Nanobody mutants against a Malpighiales carbonic anhydrase

Target, carbonic anhydrase from Malpighiales: MLSLLIDILVHISILSESSYHLLPPSPSNMLLYIEATGRGPSKWGQLDPKWKACGDGKSQSPIDLLHQNVKVLCGQQDQLRRDYKPANATIISRGHDIMVSWKGDAGKISINGTDYNLQHSHWHVPSEHTINGKKFDLELHIVHVNSLGEAAAVVGILYKYGKPDPFLSKLFPSIKSVTKQEKSLGILDPNKIVFGSRKSYRYIGSLSTPPCTEGVIWTVVKKVRTVSREQVQLLRDVVDDGYQANARPIQALNGRAVYSCSIRDRDL

Starting nanobody, numbered sequentially along the chain: QLQLVESGGGLVQAGGSLRLSCTASGSTYIMGWFRQGPGKEREFVAYINKSGDLPLYADSVKGRFTISRDNAKNTLYLQMNSLKSEDTAVYYCAALDVYTNTFDVWGKGTRVTVSS

Computed backbone of the complex, before any changes:
Amino acid sequence: MLSLLIDILVHISILSESSYHLLPPSPSNMLLYIEATGRGPSKWGQLDPKWKACGDGKSQSPIDLLHQNVKVLCGQQDQLRRDYKPANATIISRGHDIMVSWKGDAGKISINGTDYNLQHSHWHVPSEHTINGKKFDLELHIVHVNSLGEAAAVVGILYKYGKPDPFLSKLFPSIKSVTKQEKSLGILDPNKIVFGSRKSYRYIGSLSTPPCTEGVIWTVVKKVRTVSREQVQLLRDVVDDGYQANARPIQALNGRAVYSCSIRDRDL
Amino acid sequence: QLQLVESGGGLVQAGGSLRLSCTASGSTYIMGWFRQGPGKEREFVAYINKSGDLPLYADSVKGRFTISRDNAKNTLYLQMNSLKSEDTAVYYCAALDVYTNTFDVWGKGTRVTVSS
Repeated sequence: MLSLLIDILVHISILSESSYHLLPPSPSNMLLYIEATGRGPSKWGQLDPKWKACGDGKSQSPIDLLHQNVKVLCGQQDQLRRDYKPANATIISRGHDIMVSWKGDAGKISINGTDYNLQHSHWHVPSEHTINGKKFDLELHIVHVNSLGEAAAVVGILYKYGKPDPFLSKLFPSIKSVTKQEKSLGILDPNKIVFGSRKSYRYIGSLSTPPCTEGVIWTVVKKVRTVSREQVQLLRDVVDDGYQANARPIQALNGRAVYSCSIRDRDL
Repeated sequence: QLQLVESGGGLVQAGGSLRLSCTASGSTYIMGWFRQGPGKEREFVAYINKSGDLPLYADSVKGRFTISRDNAKNTLYLQMNSLKSEDTAVYYCAALDVYTNTFDVWGKGTRVTVSS
């Protein structure tokens, strides 16, 4: 056991150094969402050794949240408790998307007695998850990390066109001027991200972008919220060319369970 | 409705050069060149972003072909050097629909024949 762990750690270190020298250019140079280029989502697992899970992983995200296949309820311990607080935040374009990061302690979510600290949020246009085969106009991902700093729990919120989203309204001027250098937003309260419902889908999946790392706890809020066409268009306008649509296609469920779970907080 | 017209194809000897043009009827985002050889599926050759500063090439043409564009003329170019017999194909230009990430507007093509 210990000898195997040491061998794995040495092997990981060697691969990291070698892979760093072989890594492709930034996502903006790869056009990772256009299948015709040979670098679209169906080929991600072949583009970089570190991205192998994108091609051969069995627990990938996003998925279609088909209501007939949802198990009835999570146990109480599997419910999500939200405990966010204001902290300093930044905004940046990563080229393939727009990311808001909290740079201090912005609180956490708790699932089954384990805390996951809020790290950042970002958007996909159109939605990545679907409900009963229906695609929506926007999806927000709120990414939380474990005690080792690894992305481990993601909350997904789905939007259809309608009234403006308050969180995006607050950020609108900052998104309009976003660059590839981090810009301060000052103190930002993540409780201003409205979930709209205490009901959610729960399943185990992956990051929906390379390296597509598995073991991610997904909580997708059942309520489909609204966002304005202008807000979605702004997100499309400020990403790099070729990333105006940045949603990964639906991945196979592969027999995974999907549960209906509650969210416990006072900001619903 | 956006229209694309290719020109510049012809017969050329191996090792030679040829320049293809594609004129668009309006402004475009990402543009690409594709080709289809006899009995083969259509394959990617090169694409270029709207601003013209980020080209990407298929491995089979890298170092020999250069994609460029002139947005004032709504024209896409493919400079083909060191041509090989395997480059014989009908060449198509195409425009990306940025909302679907598919190339959904295509020209009729221009034939390139590379003789030995």

All structures and effects here come from computational prediction rather than measurement, and real binding may differ.

1. Problem: In the binder's CDR3 loop, L96 rests against target I34, while N101 touches target Y33 and I34 and hydrogen-bonds to the backbone of Y33 and A245. What does L96T+N101L do? Solution: It is expected to reduce affinity sharply, so the starting design remains the incumbent. No reliable binding pose emerges. Leucine cannot make asparagine's side-chain hydrogen bonds, and threonine offers less nonpolar surface than leucine, so either mutation could be responsible.

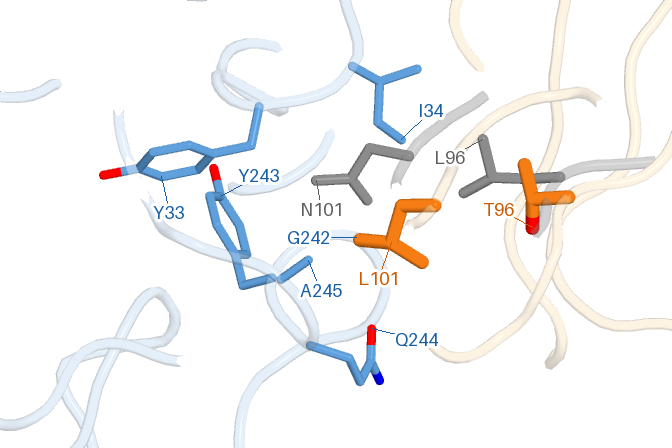
Binder L96T+N101L is shown with old side chains in gray, new ones in orange, and target Y33, I34, Q244 and A245 among the residues in blue. In every panel, a dashed line is a polar contact in that particular model; only those that persist from model to model count as bonds in the text.

2. Problem: Binder V98, also in CDR3, lies against target Q244. How does V98T fare? Solution: The mutation is predicted to be beneficial and joins the incumbent. T98 keeps the Q244 contact and hydrogen-bonds to R236, on a target helix, through both backbone and side chain. Threonine probably suits this spot because it adds a hydroxyl while preserving valine's shape.

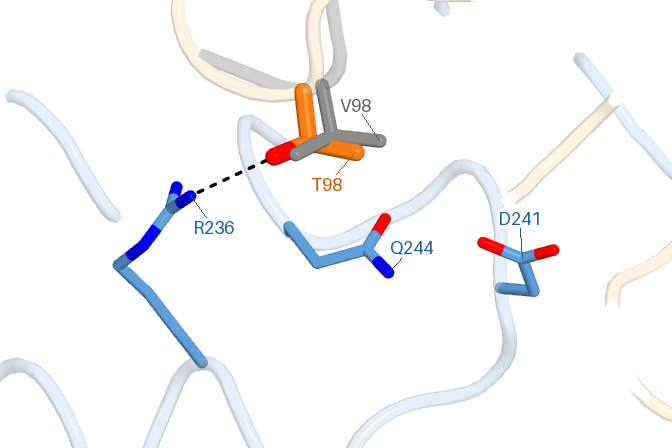
Binder V98T appears with target R236, D241 and Q244.

3. Problem: Binder Y99 leans on target R236. What follows from Y99R? Solution: The calculation disfavors this mutant, and it is dropped. R99 only grazes target R236 and A245. Trading an aromatic ring for a positive charge beside another arginine may loosen the packing here.

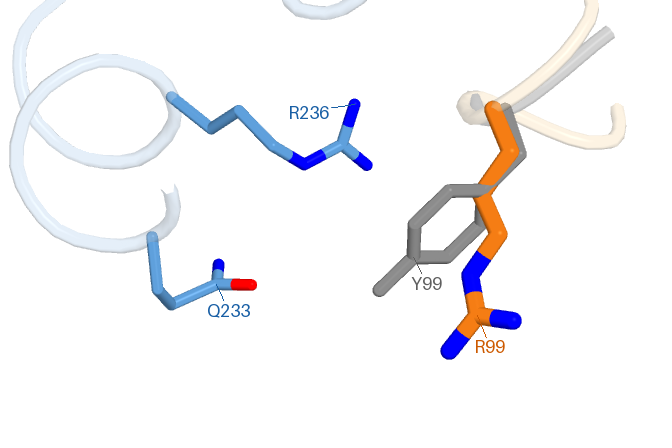
Binder Y99R is drawn with target Q233 and R236.

4. Problem: Binder I30, in CDR1, touches target L31 and D241 and makes a backbone hydrogen bond to D241, while binder L96 meets target I34. What is the effect of I30L+L96W? Solution: The pair is predicted to be severely damaging and is discarded. The nanobody can no longer be placed with confidence. Tryptophan may be too bulky beside I34, though the altered branching at binder position 30 could also matter.

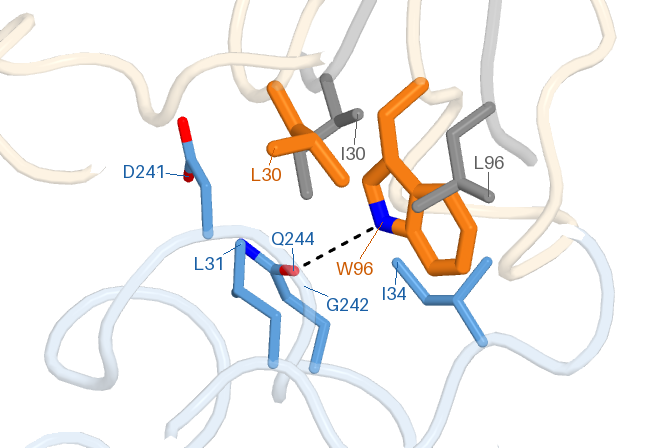
Binder I30L+L96W is shown with target L31, I34, D241, G242 and Q244.

5. Problem: Binder L96 contacts target I34, and binder T98 touches target Q244 and hydrogen-bonds to R236. How does L96Y+T98Y compare with the incumbent? Solution: It is strongly disfavored by the calculation, so the incumbent stands. The bound arrangement becomes uncertain. Two large rings might crowd the interface, and tyrosine is unlikely to put its hydroxyl where threonine does.

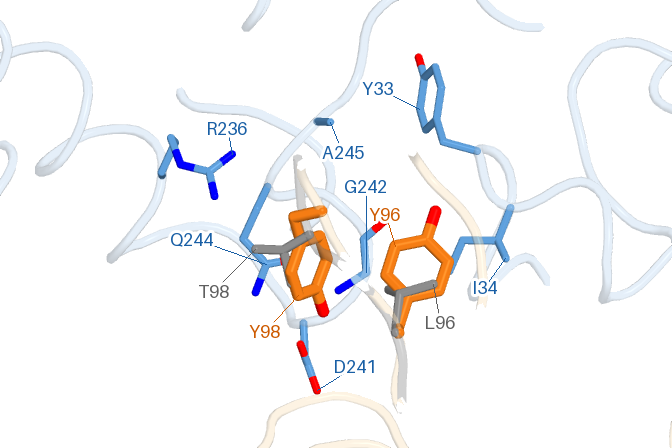
The L96Y+T98Y mutant is laid onto the earlier design's pose, with target residues including I34, R236 and Q244.

6. Problem: Neither binder S51, in CDR2, nor D97, in CDR3, contacts the target consistently. What does S51A+D97N bring? Solution: It is expected to enhance affinity, and both mutations are carried forward. A51 and N97 also lack lasting contacts, so the interface offers no direct explanation, and neither can be credited alone.

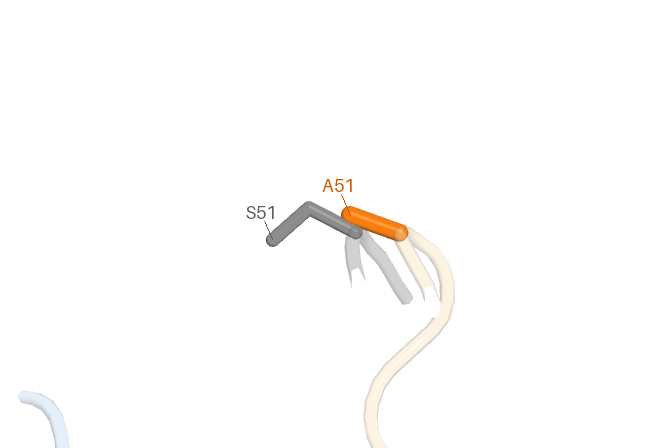
Binder S51A is shown, with no target residue near enough to draw.

7. Problem: Binder L56 just brushes target R39, and binder L96 sits against target I34. What happens with L56V+L96D? Solution: This mutant is predicted to be highly deleterious and is set aside. It yields no dependable pose. Placing a charged aspartate against nonpolar I34 is a plausible cost, although L56V may contribute.

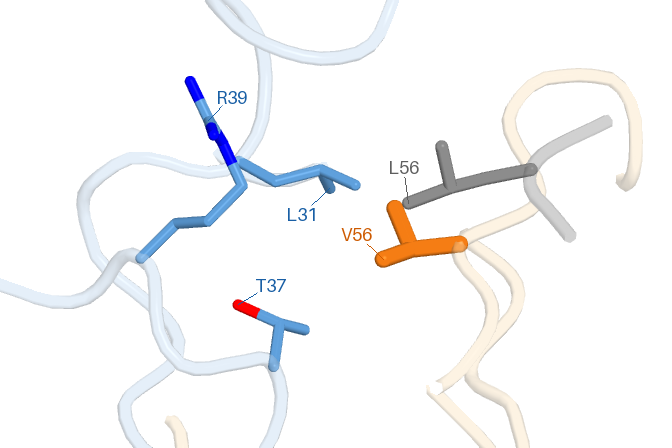
Binder L56V appears with target L31, T37 and R39.

8. Problem: Binder L54, in CDR2, has no regular partner on the target, whereas binder L96 touches target I34. Where does L54H+L96W rank? Solution: Far below the incumbent, as it is expected to reduce affinity greatly. No convincing complex is predicted. Both mutants containing W96 behave alike, which casts suspicion on the tryptophan without isolating it.

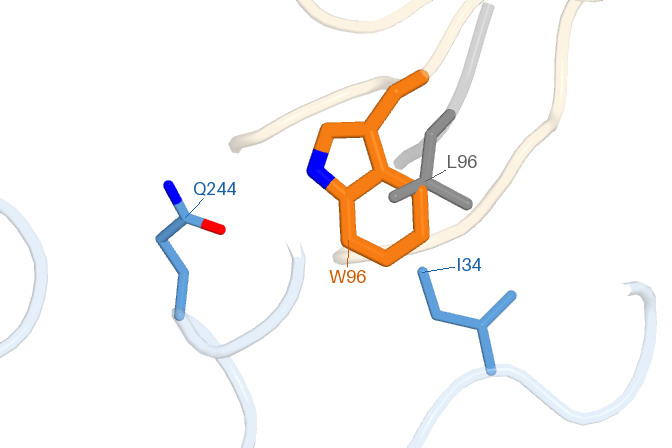
Binder L96W is drawn with target I34 and Q244.

9. Problem: Binder T98 hydrogen-bonds to target R236 and rests on Q244. What does T98Q, which substitutes a longer polar side chain, do? Solution: It is predicted to be deleterious, and T98 stays. Q98 merely skims target R236, Q244 and A245. Binder Y29 gains hydrogen bonds to target G242 and Q244, while binder Y47 loses one to the backbone of target A36. Polarity alone seems insufficient at position 98, where threonine's short reach probably matters.

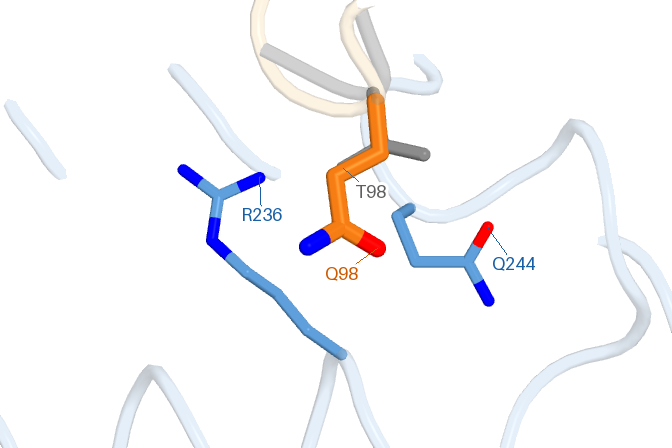
Binder T98Q is shown with target R236 and Q244.

10. Problem: Binder Y47, just before CDR2, contacts helical target residues A36 and T37 and hydrogen-bonds to the A36 backbone. Binder Y99 lies against target R236. What comes of Y47F+Y99R? Solution: The combination is predicted to be neutral, leaving the incumbent in place. F47 loses the hydrogen bond but retains the packing, R99 presses against R236 despite their like charges, and binder L56 gains contact with target T37. Since Y99R alone is disfavored, its cost apparently depends on its surroundings.

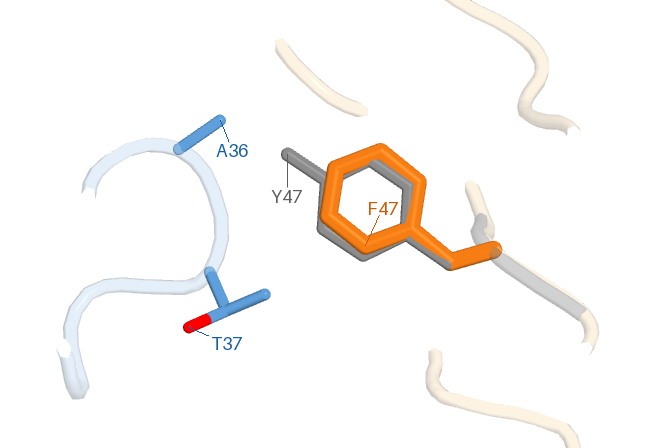
Binder Y47F appears with target A36 and T37, with the old binder laid onto the new pose.

11. Problem: Binder I30 touches target L31 and D241, with a backbone hydrogen bond to the latter, and binder T98 engages target R236 and Q244. How does I30T+T98I perform? Solution: The calculation heavily disfavors it, and neither mutation is kept. T30 adds a hydrogen bond to D241 but gives up the packing, while I98 still touches Q244 but forfeits the bonds to R236. Binder Y47 also loses its bond to target A36. These losses presumably outweigh the gains, which include new packing by binder F34 and N49.

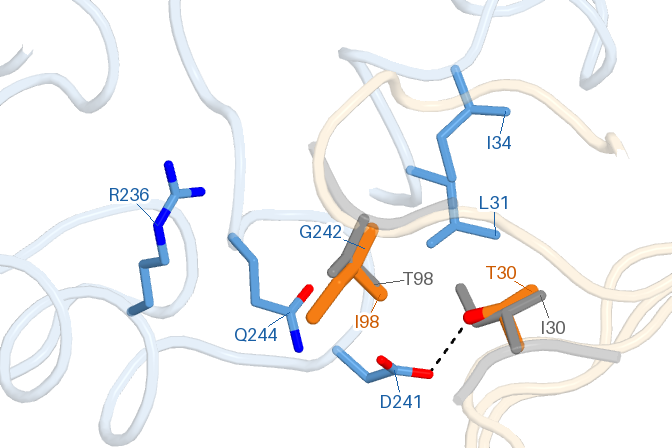
Binder I30T+T98I is drawn with target residues including L31, R236, D241 and Q244.

12. Problem: Binder T28, in CDR1, and P55, at the end of CDR2, make no persistent target contact. What is the result of T28G+P55T? Solution: The mutant is predicted to be advantageous and becomes the incumbent. Neither new residue settles against the target. Elsewhere, binder F34 gains contact with target A36 and binder F44 with target T37. Binder Y47 gives up target T37 and its A36 hydrogen bond to touch I34, and binder Y29 leaves target D241. Adding glycine and removing proline may free the backbone to seat differently.

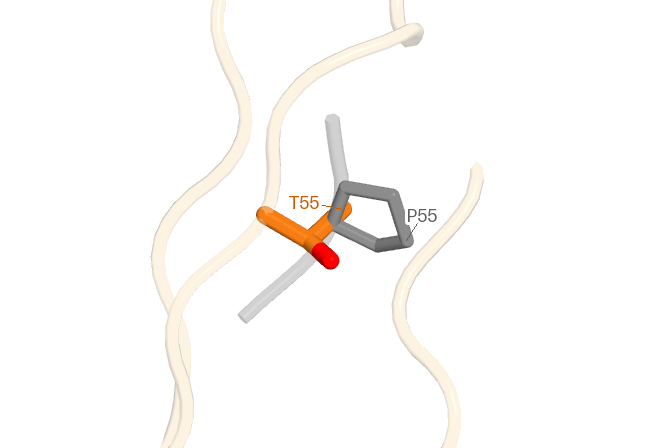
Binder P55T is shown, with no target residue within drawing distance.

13. Problem: Binder L96 still lies against target I34. What does L96V do on its own? Solution: It is predicted to be tolerated, with no clear gain, so the incumbent keeps leucine. V96 maintains the I34 contact, and binder K50 forms a salt bridge with target D241. A smaller aliphatic side chain appears sufficient here.

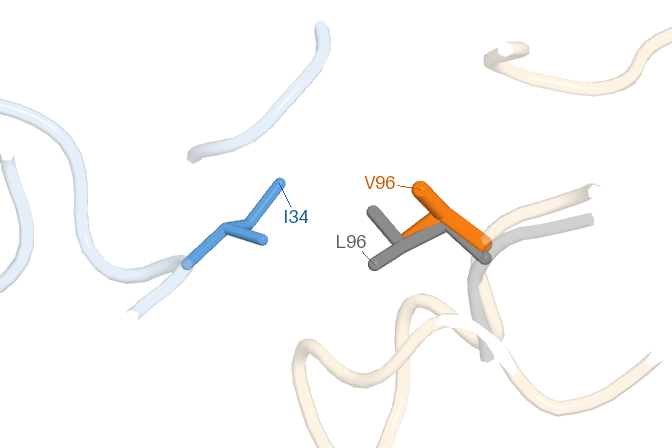
Binder L96V appears with target I34.

14. Problem: Binder N49, in CDR2, touches target D241, and binder L96 touches target I34. How does N49T+L96F turn out? Solution: Affinity is expected to fall steeply, and the incumbent is retained. Both new residues keep those partners. However, binder Y47 trades target I34 for a hydrogen bond to the D241 backbone, and binder L54 and N101 lose their packing with target L31 and Y33, respectively. The larger ring may displace its neighbors, though N49T could share responsibility.

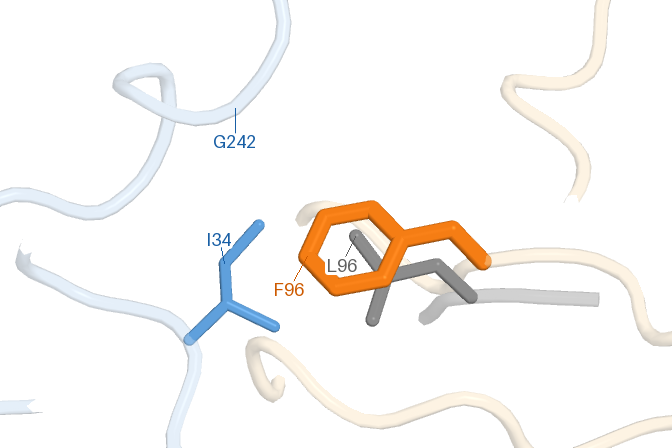
Binder L96F is drawn with target I34 and G242.

The best design overall is mutant 12, which carries T28G+S51A+P55T+D97N+V98T. The calculation strongly favors it over the start and predicts its interface with confidence.

Final sequence: QLQLVESGGGLVQAGGSLRLSCTASGSGYIMGWFRQGPGKEREFVAYINKAGDLTLYADSVKGRFTISRDNAKNTLYLQMNSLKSEDTAVYYCAALNTYTNTFDVWGKGTRVTVSS

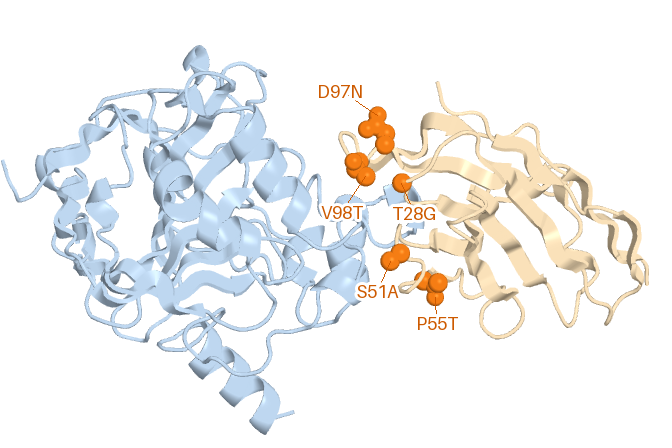
The whole final complex shows the target in pale blue and the binder in pale orange, with side chains that differ from the start as orange spheres.

Against this target, the predictions favor a binder that spans two patches, L31 to R39 and R236 to A245. On the first, they favor a modest aliphatic side chain, leucine or valine, at binder position 96 against target I34. Binder aromatics F34, F44, Y47 and F103, along with L54 and L56, cover the surrounding surface. Binder N101 links the patches through hydrogen bonds to the target backbone.

On the second patch, the clearest preference is threonine at binder position 98, whose short polar side chain bonds to target R236, with aromatic binder Y99 alongside. Binder I30, N49 and K50 meet target D241. Paired mutations outside the direct contacts can also improve predicted affinity.

The predictions argue against Q98 and against Y99R alone. They also discourage aromatic, polar or charged residues at position 96, and replacing I30 or N101, although that evidence comes entirely from double mutants.